Shaping a nanobody against a cupin mannose-6-phosphate isomerase

The surface this nanobody covers on its target, a mannose-6-phosphate isomerase of the cupin superfamily, is made mostly of loops. It includes a hydrophobic patch, several charged side chains, and a stretch near the C-terminus whose backbone pairs with the binder's CDR3.

Target sequence: MNIQVVNFEEKFAMISELHSYKVIAQMNDCHFKLVRMKREFIWHSHPETDEVFMIIDGSMQIDLRDRTLTLKQGEMVVIPKGIEHKPSSREECKILLIEPAGTINTGNAGGNLTDVELEWI

Starting nanobody: QVQLQESGGGLVQSGGSLRLSCAASRNSPDFIFWGWYRQAPGNQRELVASIFLYGDTDYVDSVKGRFTISRDIAENTVYLQMNSLNPEDTAVYYCKGRSFSGGYLYSYWGKGTQVTVSS

Predicted complex (target, then binder):
Amino acid sequence: MNIQVVNFEEKFAMISELHSYKVIAQMNDCHFKLVRMKREFIWHSHPETDEVFMIIDGSMQIDLRDRTLTLKQGEMVVIPKGIEHKPSSREECKILLIEPAGTINTGNAGGNLTDVELEWI
Amino acid sequence: QVQLQESGGGLVQSGGSLRLSCAASRNSPDFIFWGWYRQAPGNQRELVASIFLYGDTDYVDSVKGRFTISRDIAENTVYLQMNSLNPEDTAVYYCKGRSFSGGYLYSYWGKGTQVTVSS
């Protein structure tokens, strides 16, 4: 039985690159991922799954097509499946993401692909 | 087969300049991130400069004001202009591209190009 307490501060200290997703836990089929975010990510959606954004430190915006959400430390939102969104942050923001484990698209993995960014820490 | 190919490395005197290029093969996915990394012998590979899809750039402190990352989206090519080189910049330089598909980030690495700065 490896029941481990996860400390967010300790785990974030292990993340050296912005916008790099690190998995810290799994509950059923959902991954818990940490990311350090700054500036803009891309517009995207998850057609079949909901996604949680939870702010551990700092603040961020999530643009939707019709409005902008502002989240600060201690706040969270669930982005429903199919909803296009673009996360952004002026200063570094430390985020917990919760979403189902996705399907790895091995059809695009030819050539020099070295890893899918799903590192556990 | 996705391939990234660096070029433009070589031997240069301290204070000199080099321009690195990294071209992605025609069958590459659209990248949302391009980065230059370097690895000196005995060290871990470190991020040097990056450029995101919307043009935002980032640099490690030791190269700010000396190095400039840029890209040509139509040619799927990223560049690193390296000015005022010093011996501490000697390393193998790698490019990395990232794509986002199906909810995952995928990393693609080049084979590297040697940069040697003599004193």

All the structures and outcomes here are computed predictions, and none has been checked by experiment. Numbering is sequential along each chain and follows no antibody scheme. Residues belong to the binder unless marked as the target's. Each variant is built on the best design so far, the incumbent, and compared with it.

We begin with I32N in CDR1, where the isoleucine rests against target F41 and I42. Given this mutation, the nanobody is predicted to bind worse. The variant cannot be placed reliably on the target, perhaps because a polar amide is a poor partner for two hydrophobic side chains.

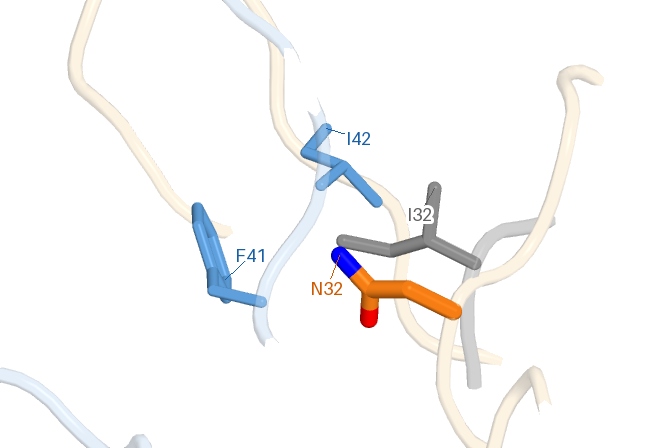
I32N beside target F41 and I42, with the old side chain in gray, the new one in orange and target residues in blue. Here and below, any dashes link polar atoms that lie close in one sampled model; some don't hold up in repeat predictions, and the text doesn't count them.

Y104I changes a CDR3 tyrosine that hydrogen-bonds to the backbone of target G102 and touches target G102, I104, V116 and L118. The predicted interaction is weakened. No dependable binding geometry emerges, and a short, branched side chain may lack the reach and polar tip useful here.

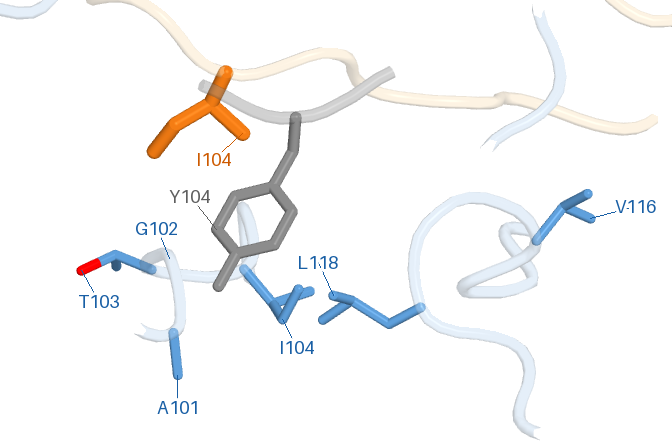
Y104I among target G102, I104, V116 and L118.

R98K/Y104N/Y106E/S107N alters that tyrosine and more of CDR3. R98 bonds to the backbone of target H19 and forms a salt bridge with target E117. Y106 lies against target L113 and V116, while S107 hydrogen-bonds to target T114, D115 and E117. Modelled recognition is poorer than in the incumbent. The complex is too uncertain to interpret, and no single mutation can be blamed.

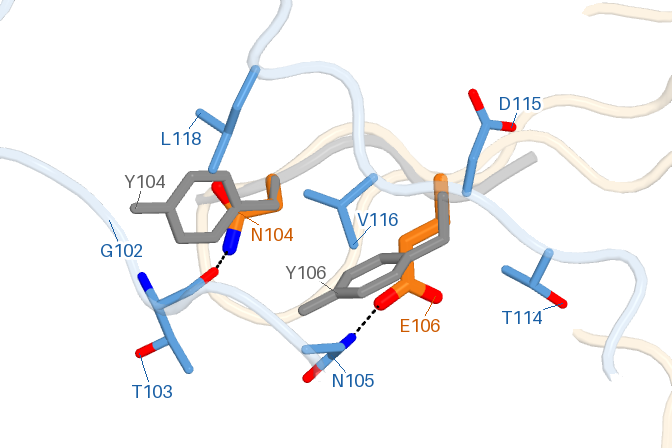
Y104N and Y106E near target G102, D115, V116 and L118.

I32F returns to the isoleucine over target F41 and I42. Predicted binding strength is higher than for the incumbent, so I32F is carried forward. The ring meets the same residues and probably covers them more fully. The binder also shifts: F100 trades target F41 for target H46, Y104 loses its bond to target G102, and W109 pairs with the backbone of target L113.

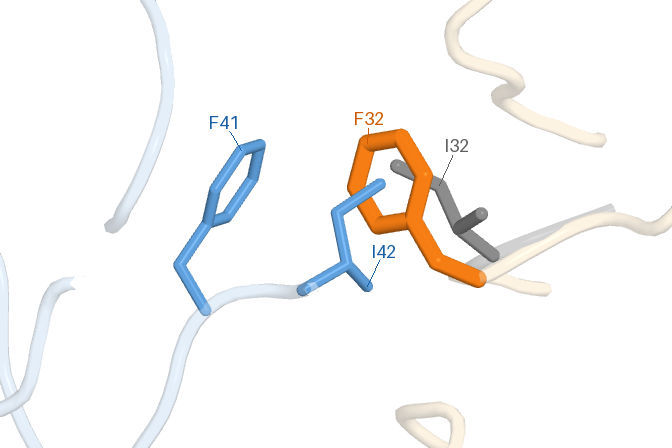
I32F against target F41 and I42.

G103L adds a side chain to a CDR3 glycine that only grazes target S45, H46 and P47. With it, the nanobody is expected to bind far worse. No convincing complex results, which suggests that the loop cannot easily accommodate bulk here or needs glycine's flexibility.

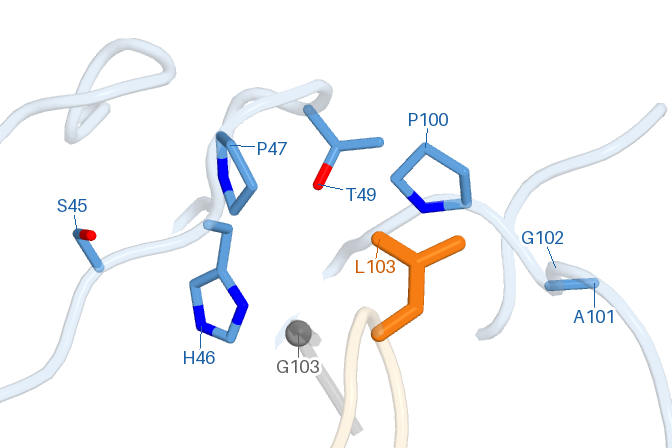
G103L near target S45, H46 and P47.

Y54K/F100M/L105Q/S107A spans CDR2 and CDR3. Y54 touches target E40, and F100 touches target I42, H44 and H46. L105 lies against target Y21 and E117, and S107 hydrogen-bonds to target D115 and E117. The computed interaction is greatly strengthened, and all four mutations join the incumbent.

K54 now forms a salt bridge with target E40, though it sits near the like charge of target K86. The flexible M100 fits among target Y21, F41, I42 and H44. Q105 adds a hydrogen bond to the backbone of target H19, and Q105 and A107 retain the backbone pairing with target E117 and D115, respectively. Elsewhere, K96 gains a salt bridge to target E117. Better polar and shape matching plausibly helps, but the credit cannot be divided among the mutations.

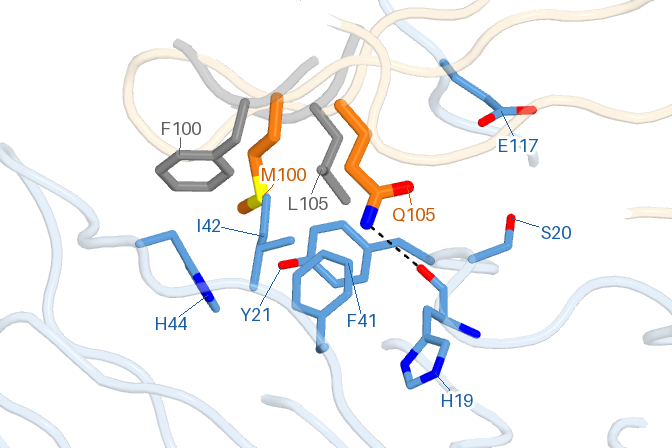
L105Q and F100M with target H19, Y21, F41, I42, H44 and E117.

Y106L replaces a tyrosine that lies on target D115 and V116 and bonds to the backbone of target G110. Recognition is predicted to be poorer than in the incumbent. Of those partners, leucine keeps only target V116, so a broad, flat ring may suit this surface better.

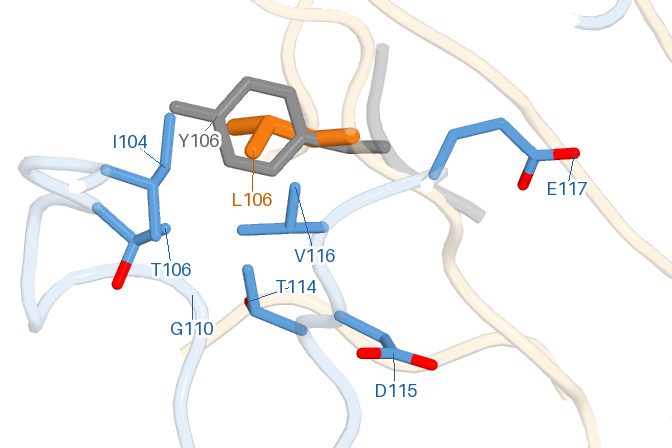
Y106L near target G110, D115 and V116.

G103L is now made on the current incumbent, whose glycine lightly brushes target Y21, S45, H46 and P47. Computed binding strength is far lower than for the incumbent. This time the leucine has a modelled position, against target H46, T49 and P100, with a backbone bond to target K33. These added contacts do not explain the loss, although changes at F52 and Y104 suggest that making room disturbs the interface.

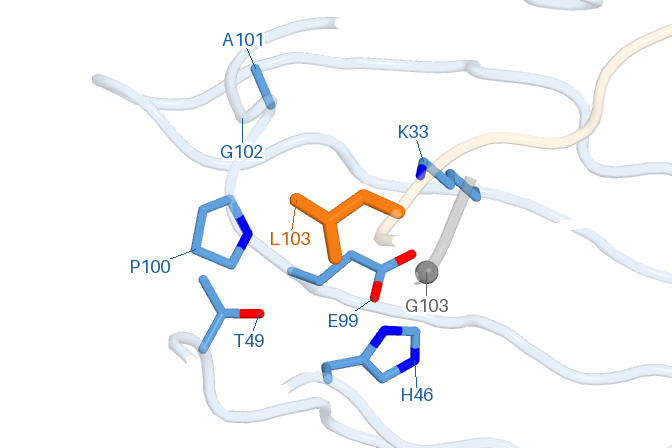
G103L among target K33, H46, T49 and P100.

F52L/D58L/Y104D/Y108S again involves two loops. In CDR2, F52 touches target L18 and H19, and D58 forms a salt bridge with target R39. In CDR3, Y104 meets target T103 and I104, and Y108 meets target D115. Given these mutations, the binder is expected to bind far worse. Its placement is unresolved. Losing three aromatic rings and a salt bridge is a plausible cause, but their effects are not separated.

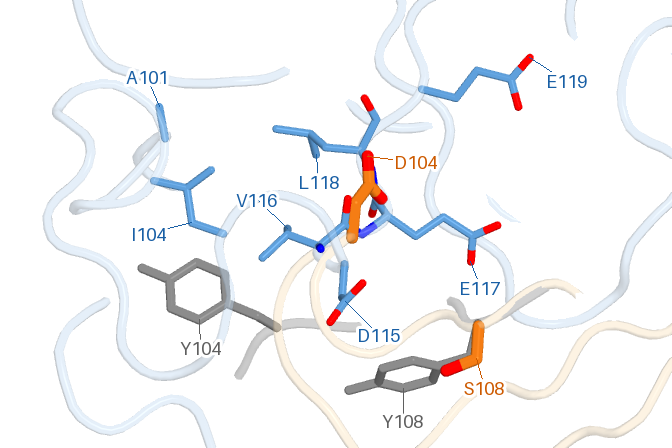
Y104D and Y108S, laid onto the earlier design's pose, near target I104, D115 and V116.

F52L/Y104R/Y106H/A107N also changes F52 and Y104, along with Y106, which lies on target D115 and V116, and A107, which sits against target E117. The predicted interaction is greatly weakened. The binder shifts, N107 loses the backbone pairing with target D115, and the salt bridges from D58 to target R39 and from K96 to target E117 disappear. A larger residue at 107 might upset the pairing, though any of the mutations could contribute.

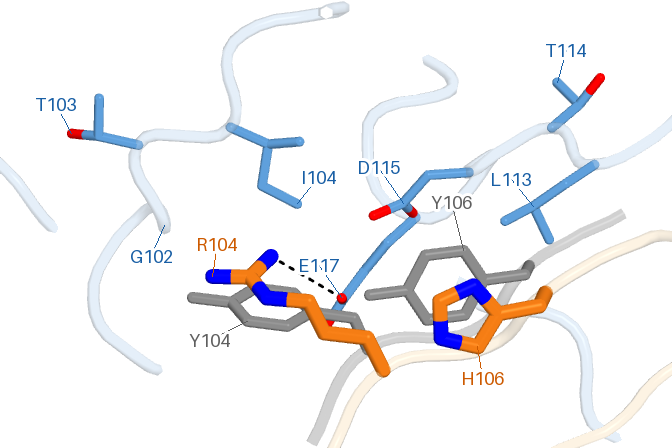
Y104R and Y106H near target I104, L113 and D115.

D58Y alone replaces the aspartate paired with target R39. Modelled recognition is far poorer than in the incumbent. There is no trustworthy structure to inspect, but a neutral, bulky tyrosine cannot supply the charge that probably anchors this part of CDR2.

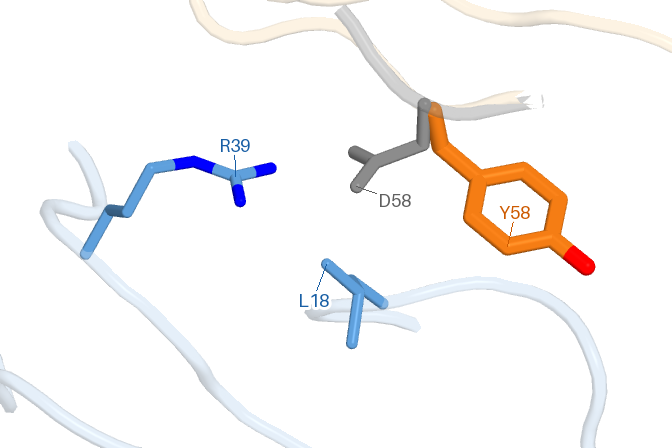
D58Y, laid onto the earlier design's pose, beside target L18 and R39.

Y104R alone replaces the tyrosine that touches target I104 and bonds to the backbone of target T103. Predicted binding strength is about level with the incumbent, which stays. Arginine forms salt bridges with target D115 and E117, perhaps making up for the lost contacts. Taken with Y104I, this suggests a preference for a long side chain with a polar end.

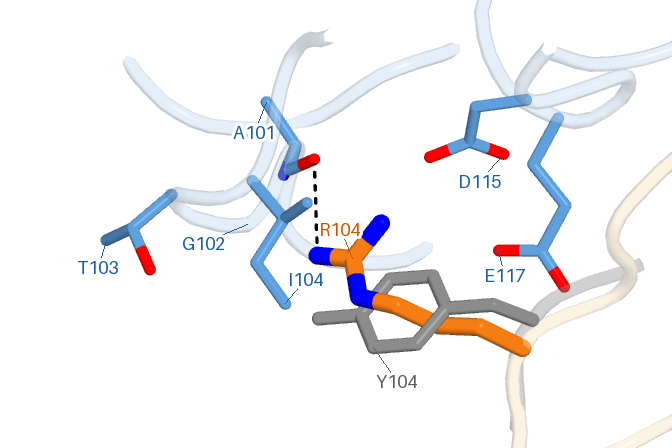
Y104R with target T103, I104, D115 and E117.

L53F changes a CDR2 leucine that has no consistent contact with the target. With this mutation, the nanobody is expected to bind better, and L53F is kept. The ring reaches target E40, F41 and I42, probably extending the cover that F32 gives the hydrophobic patch. K54 also no longer lies close to target K86.

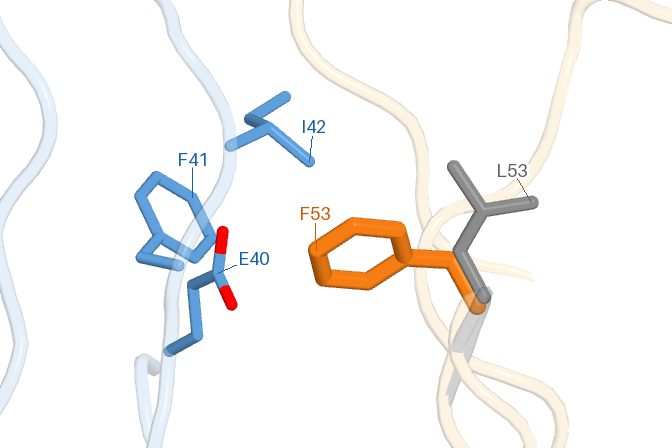
L53F against target E40, F41 and I42.

Y106F removes the hydroxyl from a ring that now touches target A109, G111, D115 and V116. The computed interaction is essentially preserved, and the incumbent keeps its tyrosine. Phenylalanine makes the same contacts. Together with Y106L, this points to the ring as the useful part.

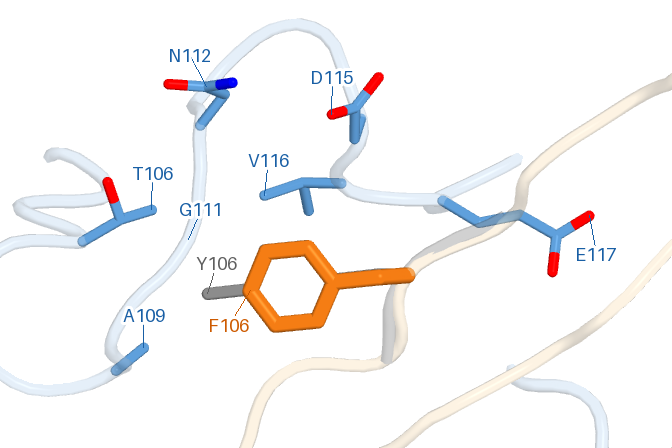
Y106F among target A109, G111, D115 and V116.

D58T puts a small polar residue in place of the aspartate bridging to target R39. Predicted recognition is far poorer than in the incumbent. The variant finds no well-defined position on the target. Since threonine and tyrosine both fare badly, lost charge is a likelier explanation than size.

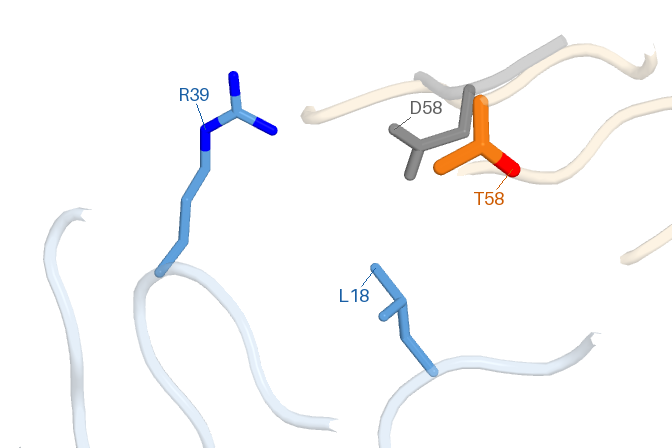
D58T beside target L18 and R39.

D56E lengthens a CDR2 aspartate that both touches target R39 and forms a salt bridge with it. Modelled binding strength is about level with the incumbent, so D56 stays. Glutamate keeps the contact without the salt bridge, suggesting that this bridge matters less than the one from D58.

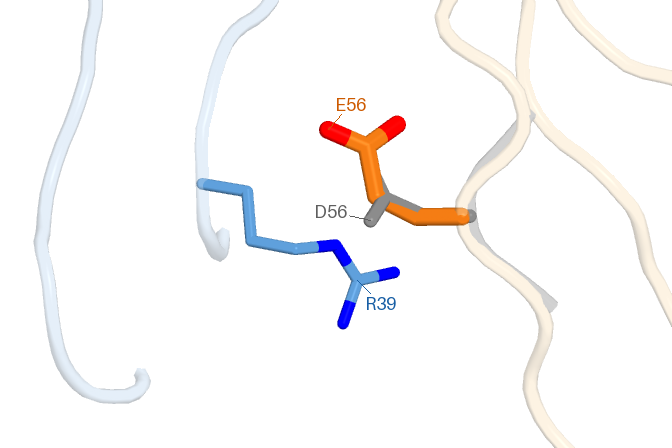
D56E beside target R39.

The best design overall carries I32F/L53F/Y54K/F100M/L105Q/S107A. It is predicted to bind far better than the starting nanobody, and its interface is modelled with confidence.

Final nanobody: QVQLQESGGGLVQSGGSLRLSCAASRNSPDFFFWGWYRQAPGNQRELVASIFFKGDTDYVDSVKGRFTISRDIAENTVYLQMNSLNPEDTAVYYCKGRSMSGGYQYAYWGKGTQVTVSS

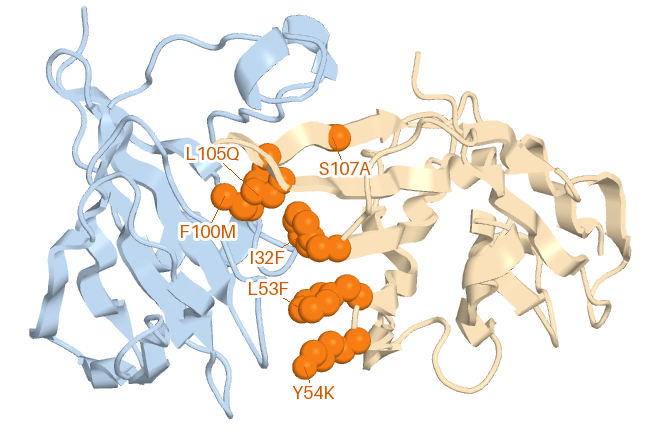
The final complex, with the target in pale blue, the binder in pale orange and side chains that differ from the start as orange spheres.

For this target, the predictions favor phenylalanines at binder positions 32 and 53 over target F41 and I42, and an aspartate at 58 facing target R39. They also favor K54, M100, Q105 and A107 as a set: a positive charge by target E40, a flexible hydrophobic chain by target Y21 and F41, an amide that reaches the backbone of target H19, and a small residue where CDR3 pairs with the target backbone. K96 and R98 supply positive charge to the acidic area formed by target E17 and E117, though neither is varied alone.

Elsewhere in CDR3, the predictions favor glycine at 103, tyrosine or arginine at 104, and tyrosine or phenylalanine at 106. The changes they suggest avoiding are a small polar residue at 32, loss of the charge at 58, bulk at 103, and branched aliphatic side chains at 104 or 106.